# Tuning a minibinder against a DUF1934 family protein

The target was a protein of the DUF1934 family, named for a domain of unknown function. Its binding site lay mostly along β-strands and their connecting loops, mixing hydrophobic side chains with polar and acidic ones.

Target sequence: MDIDIHVLQSITTEEDTETFEINTVGQLVDKQHSYITYTETLDDITTNVRVKLEKNRIRIRRIGELSMDFLFVPTETTQNIYHMANQKAVMDITTNQLVIKREDRAGHIYIQYSITTNNTVIGTYSYELTYKERA

The binder was a 78-residue miniprotein that faced this site with two helices.

Starting sequence: KIKFTKKEKKQLISYAEKFMEILNSFSKGELKEGPYTLSLELKGKKYKLKMYVKDGKLKIEKSAEGFKILRILLRYLR

Here is the predicted structure of the unmutated complex.
Amino acid sequence: MDIDIHVLQSITTEEDTETFEINTVGQLVDKQHSYITYTETLDDITTNVRVKLEKNRIRIRRIGELSMDFLFVPTETTQNIYHMANQKAVMDITTNQLVIKREDRAGHIYIQYSITTNNTVIGTYSYELTYKERA
Amino acid sequence: KIKFTKKEKKQLISYAEKFMEILNSFSKGELKEGPYTLSLELKGKKYKLKMYVKDGKLKIEKSAEGFKILRILLRYLR
């Protein structure tokens, strides 16, 4: 199913919050789980994004010059792999809030998470995706 | 919105890799106490992100320029 996608992302540090907005077209595929796919361009870096919706957790993969595979589980810290040009790193992701609202032809997801290291917060992010079937 | 050249984006990605190396070494308990500095030159200006490890904690030194670069790095680590 072709969908219109609105993504609002934020990055918060101690001093400031920066927000990014993307409006694009993507795909919703319903198999055992629901998958949302779209292409994201930020700072002229393009990645293919796959969002896997499960009952009470979300997995997001970005594939491109920078690749990531993040698992978001409410109130938990997960260890996730991030692939850079010449190496991979393990990234601790603490999911502070996760909301999934799905309707027949539309939906909304919200994730608030932090990159942490030994319980020290490095940065806090939000990821908000709203979609609806294309007319 | 500030545009970066292809060369500048490559520098920012490499800078993010070095930042992640420090974070991973710290999380494994492999980072010695003391200062750690990452330096980057963008558009003719030099920026420094200064960090230190003490008493099992990693801290980022407060500076307006350091936080600008940190915010840029975090765009690539999302």

Every structure and every effect on binding described here came from computation, not experiment. Each variant was built on and compared with the baseline, the best design up to that point. All mutations were in the binder.

## 1. p.Glu17Arg + p.Leu74Phe + p.Tyr76His

In helix 1, Glu17 lay against target Met84 and hydrogen-bonded to the backbone just beyond it. In helix 2, Leu74 touched target Ile11 and Tyr125, while Tyr76 touched target Ile45 and Leu66. The variant's predicted engagement with the target faded sharply. No reliable bound arrangement emerged, so the loss could not be traced to any one mutation.

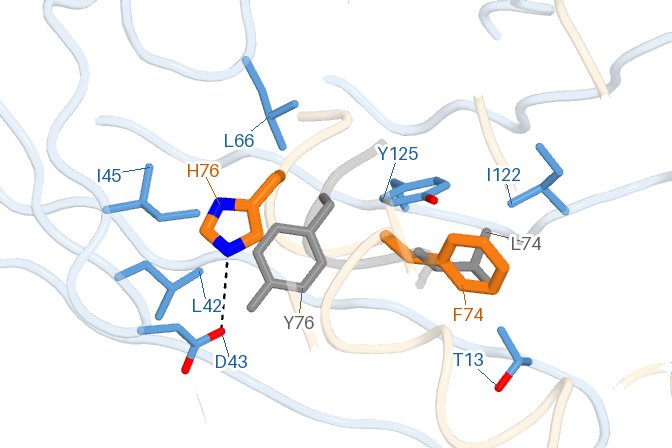
The p.Leu74Phe + p.Tyr76His mutations, with old side chains in gray, new ones in orange, and target residues including Ile45, Leu66 and Tyr125 in blue. These views use one predicted model apiece and draw its polar contacts as dashes; the text counts only contacts that most of the models share.

## 2. p.Glu21Leu + p.Phe26Thr + p.Leu58Ser

In helix 1, Glu21 hydrogen-bonded to target Gln87, and Phe26 rested on target Thr117 and Asn118. Leu58, in strand 3, only grazed the target. This variant showed reduced binding in the prediction. Leu21 could not keep the hydrogen bond, Thr26 made no lasting contact, and Ser58 remained peripheral. Either helix mutation could plausibly have been responsible.

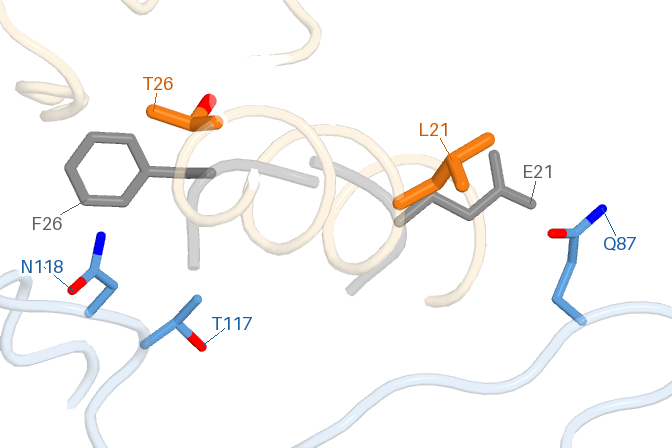
The p.Glu21Leu + p.Phe26Thr mutations with target Gln87, Thr117 and Asn118.

## 3. p.Leu74Phe

Leu74, seated against target Ile11 and Tyr125 with a backbone hydrogen bond to the latter, now changed alone. The way I see it, this was a predicted loss for binding. Phe74 gave up those partners for target Met91 and Ile122, suggesting that a rigid ring fitted poorly where the smaller, branched leucine had sat.

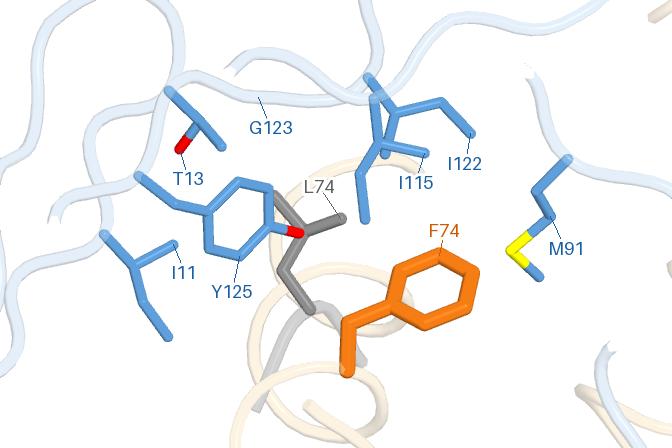
The p.Leu74Phe mutation among target Ile11, Met91, Ile122 and Tyr125.

## 4. p.Phe26Tyr

This mutation added a hydroxyl to the binder ring that lay on target Thr117 and Asn118. Modelled engagement weakened. Tyr26 kept both neighbors and even gained a backbone hydrogen bond to target Asn118, so the contacts did not explain the decline.

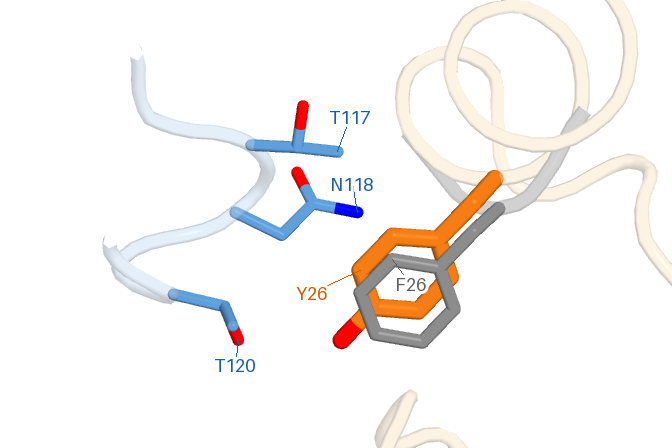
The p.Phe26Tyr mutation beside target Thr117, Asn118 and Thr120.

## 5. p.Phe19Pro + p.Leu58Met + p.Leu74Tyr

Phe19, in helix 1, touched target Ile122. Leu58 skimmed target Thr117 and Thr120, and Leu74 met target Ile11 and Tyr125. The variant showed greatly reduced predicted binding and could not be placed convincingly on the target. Proline lacks the amide hydrogen that a helix relies on, and a ring at binder position 74 had already fared poorly. Both were reasonable suspects, although neither mutation was isolated.

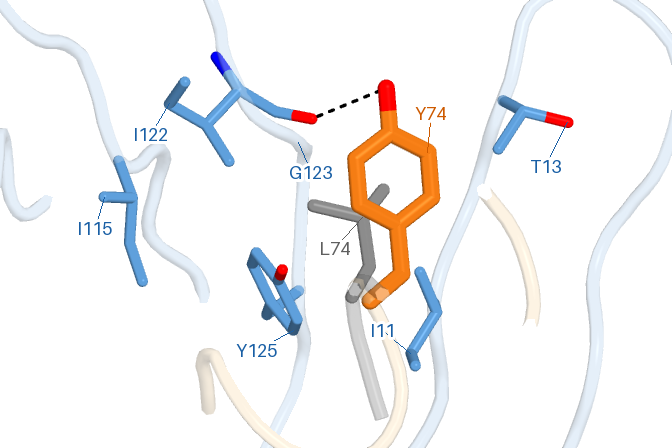
The p.Leu74Tyr mutation with target Ile11, Ile115, Ile122 and Tyr125.

## 6. p.Ser27Arg

Ser27, in helix 1, made only glancing contact with target Thr117 and Asn118. As I read the prediction, p.Ser27Arg was a gain for binding, and it entered the baseline. Arg27 lay along target Val90 and formed a salt bridge with target Asp92. Its long, positively charged side chain probably helped by reaching an acid that serine could not.

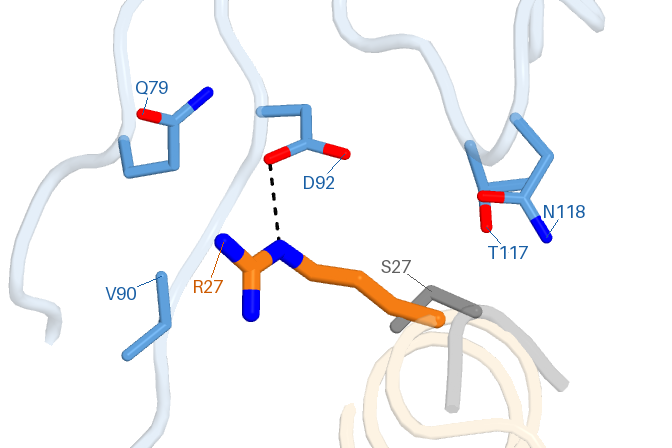
The p.Ser27Arg mutation with target Val90, Asp92, Thr117 and Asn118.

## 7. p.Phe19Met + p.Glu21Asp + p.Leu77Asp

Phe19 contacted target Ile122, Glu21 contacted target Gln87, and Leu77, at the end of helix 2, leaned on target Tyr82. Computed engagement fell steeply, and no dependable complex was found. Burying aspartate's charge in a hydrophobic spot may have been costly, but the other two mutations could also have contributed.

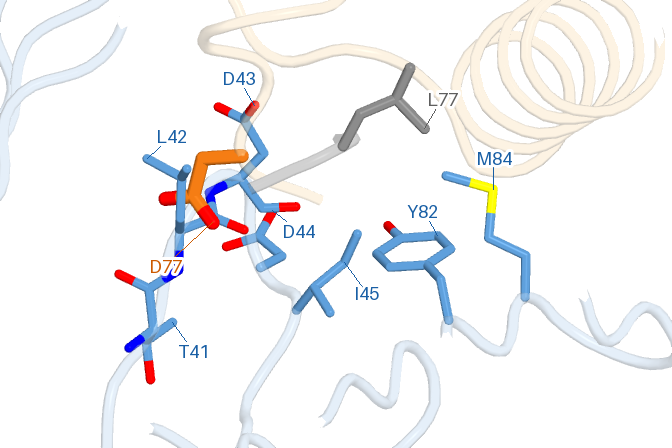
The p.Leu77Asp mutation, overlaid on the baseline's pose, with target Asp43, Ile45, Tyr82 and Met84.

## 8. p.Ile13Ala + p.Phe26Tyr + p.Arg75Val

Ile13, in helix 1, touched target Ile45 and Leu66, and Phe26 still met target Thr117 and Asn118. Arg75, in helix 2, lay against target Ile11 and Phe20 and formed salt bridges with target Glu18 and Asp43. The variant showed weaker modelled binding.

Val75 preserved the hydrophobic contacts but not the salt bridges, Ala13 scarcely reached the target, and Tyr26 behaved as before. Lost charge pairing and packing may have mattered, but p.Phe26Tyr had been unfavorable even alone.

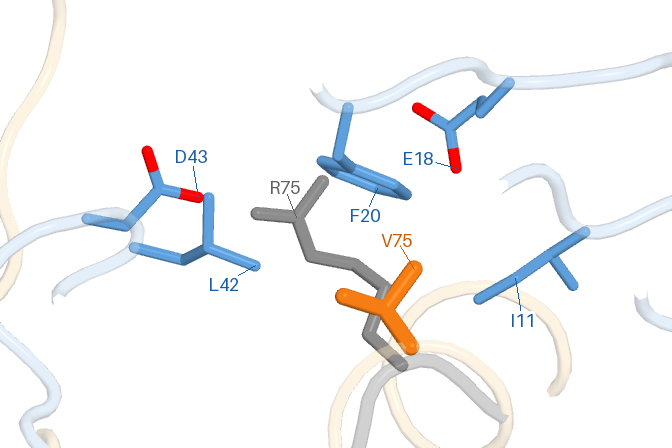
The p.Arg75Val mutation with target Ile11, Glu18, Phe20 and Asp43.

## 9. p.Arg27Asn

Arg27, which touched target Val90 and paired with target Asp92, became a shorter, neutral residue. To my eye, this was a loss for predicted binding. Asn27 merely brushed target Thr117 and Asn118, much as serine had. This supported the inference that the position benefited from reach and positive charge, rather than polarity alone.

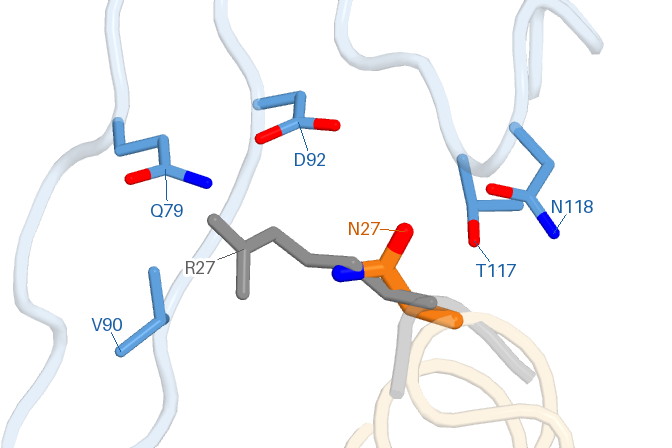
The p.Arg27Asn mutation with target Val90, Asp92, Thr117 and Asn118.

## 10. p.Glu17Ile + p.Phe67Arg + p.Leu70Tyr

In the baseline, Glu17 contacted target Met84 and Gln87. In helix 2, Phe67 touched target Glu14, and Leu70 touched target Thr13. Predicted engagement intensified, and all three mutations were carried forward.

Ile17 settled against target Leu66 and Met84, and Arg67 against target Glu15. Tyr70 rested on target Ile122 and hydrogen-bonded to its backbone. Each change made chemical sense: a nonpolar residue among nonpolar neighbors, a positive charge near acids, and a ring able to both pack and hydrogen-bond. None could be credited individually.

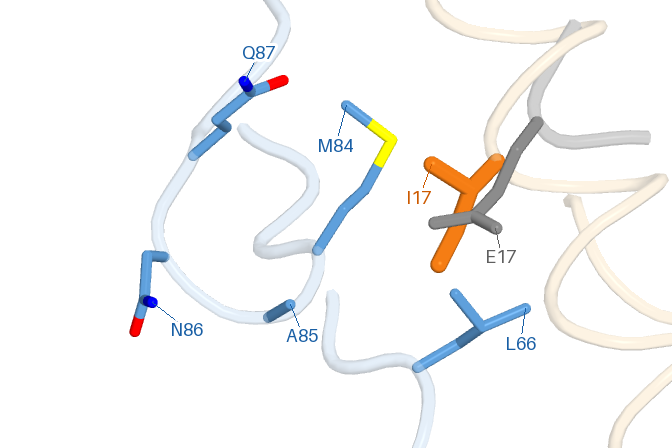
The p.Glu17Ile mutation with target Leu66, Met84 and Gln87.

## 11. p.Met20Phe

Met20, in helix 1, sat against target Leu66, Tyr82 and Met84. The variant showed essentially unchanged computed binding and was not kept. Phe20 retained target Tyr82 and Met84 but lost Leu66, suggesting that this patch tolerated a different hydrophobic shape without rewarding extra bulk.

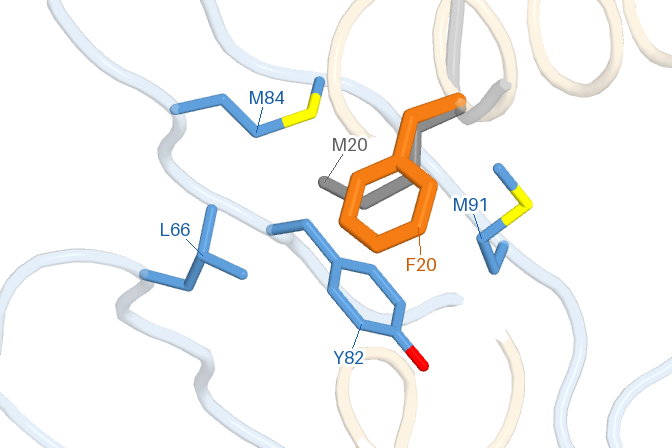
The p.Met20Phe mutation with target Leu66, Tyr82, Met84 and Met91.

## 12. p.Leu77Ile

Leu77 met target Tyr82 through both packing and a backbone hydrogen bond. The way I see it, the swap was a non-event for predicted binding, and the baseline stood. Ile77 preserved both interactions and also reached target Ile115. The two isomers apparently served about equally well.

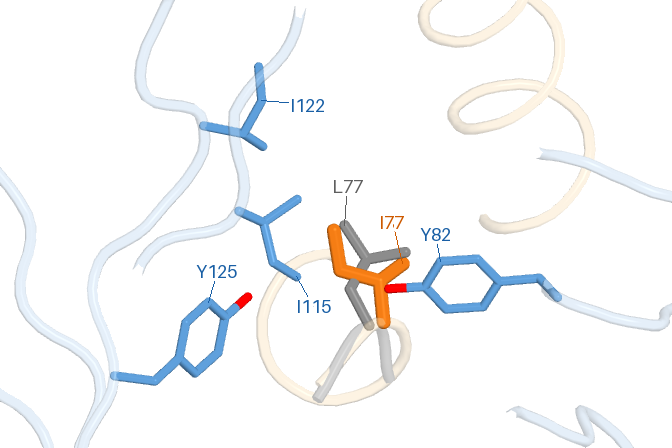
The p.Leu77Ile mutation with target Tyr82, Ile115, Ile122 and Tyr125.

## 13. p.Asn24Trp

Asn24, in helix 1, touched target Ala89 and hydrogen-bonded to the backbone of target Val90. Modelled engagement remained about steady, so asparagine stayed. Trp24 lay across both target residues without the hydrogen bond, and its broader nonpolar contact may have offset that loss.

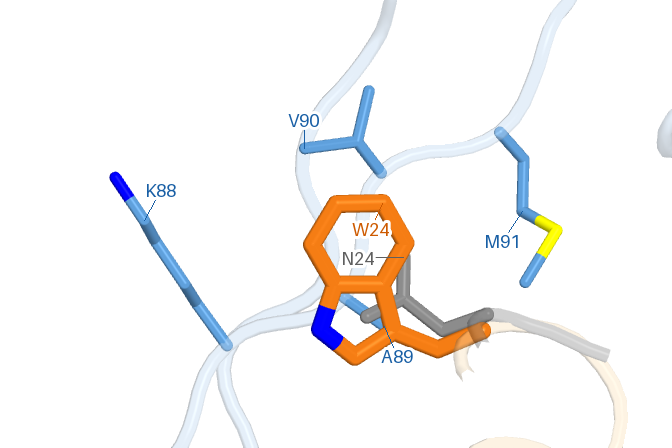
The p.Asn24Trp mutation with target Lys88, Ala89, Val90 and Met91.

## 14. p.Ile17Gln + p.Arg27Asn + p.Arg67Tyr

Ile17 touched target Leu66 and Met84, Arg27 paired with target Asp92, and Arg67 lay against target Glu15. The variant showed much poorer predicted binding.

Gln17 kept only target Met84. Asn27 hydrogen-bonded to target Thr117 and the Val90 backbone, and Tyr67 to target Thr13. These new bonds apparently could not make up for the lost salt bridge, positive charge and hydrophobic contact. Only p.Arg27Asn had been unfavorable in isolation, and the other two were never tried alone.

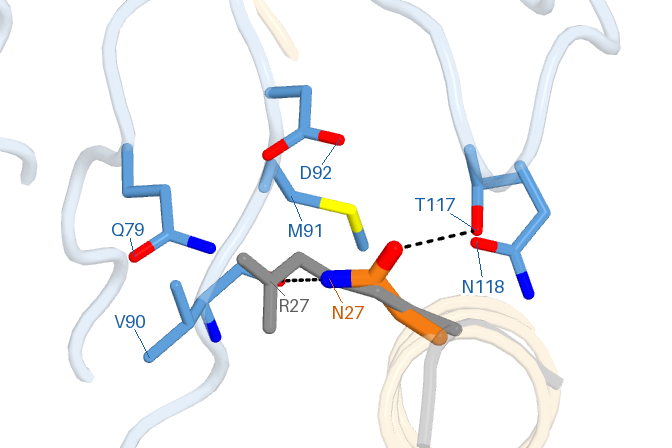
The p.Arg27Asn mutation with target Gln79, Val90, Asp92 and Thr117.

## 15. p.Lys9Gln + p.Leu23Lys + p.Asn24Ser

All three positions lay in helix 1. Lys9 contacted target Asp44 and Ile45, Leu23 nestled against target Met91 and Ile122, and Asn24 bonded to the backbone of target Val90. In my reading, this was a large loss for expected binding. The binder's placement became too uncertain to reveal new contacts. A charge at hydrophobic position 23 was one plausible cause, inseparable from the other changes.

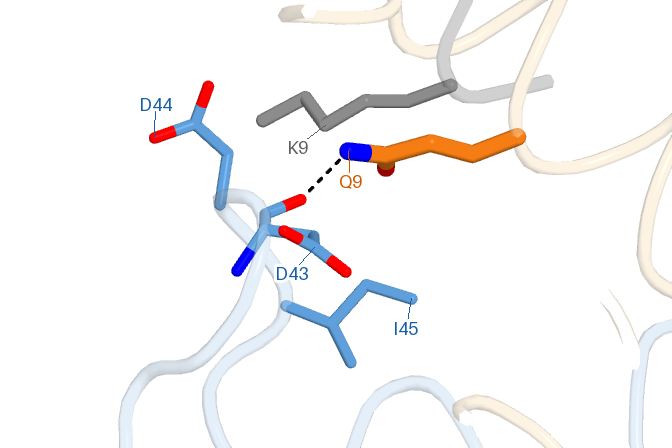
The p.Lys9Gln mutation with target Asp43, Asp44 and Ile45.

## 16. p.Met20Ile + p.Tyr76Ala + p.Leu77Ile

Met20 touched target Leu66, Tyr82 and Met84, Tyr76 lay on target Ile45 and Leu66, and Leu77 met target Tyr82. Computed engagement strengthened, and the variant became the baseline.

Ile20 kept methionine's partners, and Ile77 again added target Ile115. Ala76 made only faint contact, while binder Ile13 shifted from target Leu66 to Ile45. Since p.Leu77Ile alone had been neutral, the gain probably involved one or both of the other mutations, perhaps through repacking once the bulky tyrosine was gone.

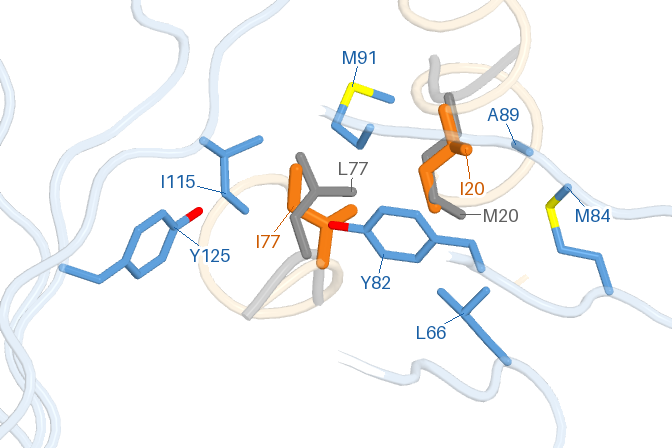
The p.Met20Ile + p.Leu77Ile mutations with target Leu66, Tyr82, Met84 and Ile115.

## The resulting design and the target's preferences

Variant 16 was the best design overall, with a confidently modelled interface and far better predicted binding than the start. It carried p.Glu17Ile + p.Met20Ile + p.Ser27Arg + p.Phe67Arg + p.Leu70Tyr + p.Tyr76Ala + p.Leu77Ile.

Final sequence: KIKFTKKEKKQLISYAIKFIEILNSFRKGELKEGPYTLSLELKGKKYKLKMYVKDGKLKIEKSAEGRKIYRILLRAIR

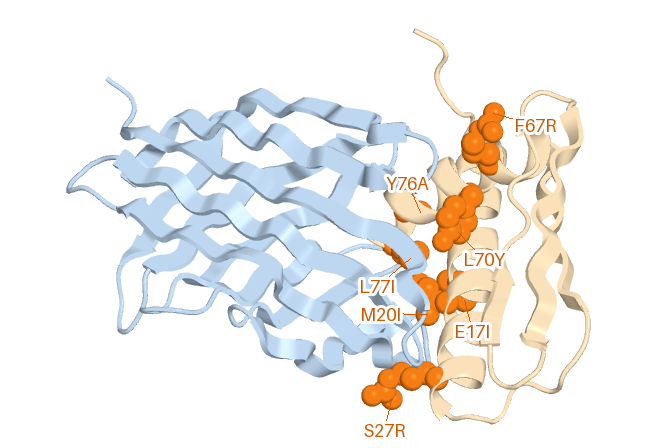
The final complex, with the target in pale blue, the binder in pale orange, and side chains that differ from the start as orange spheres.

The predictions favored a hydrophobic center built from both helices. Binder Ile17, Ile20 and Ile77 covered the patch around target Tyr82 and Met84, while binder Phe19, Leu23 and Leu74 gathered around target Ile122. Leucine was preferred to phenylalanine at position 74, and phenylalanine to tyrosine at 26. Positions 20 and 77 accepted other hydrophobic shapes, 24 took asparagine or tryptophan, and 76 could be small, at least alongside its companion mutations.

Around that center, the predictions favored long, positive side chains facing the target's acids. The clearest case was binder Arg27 opposite target Asp92. Binder Arg71, Arg75 and Arg78 also formed salt bridges but were never changed alone, and support for Ile17, Arg67 and Tyr70 came only as a group.

The predictions argued against an aromatic ring at binder position 74 and a short, neutral residue at 27. More tentatively, because the evidence came from combined mutations, they disfavored proline within helix 1, charges at hydrophobic positions 23 and 77, and removal of the charge at 75.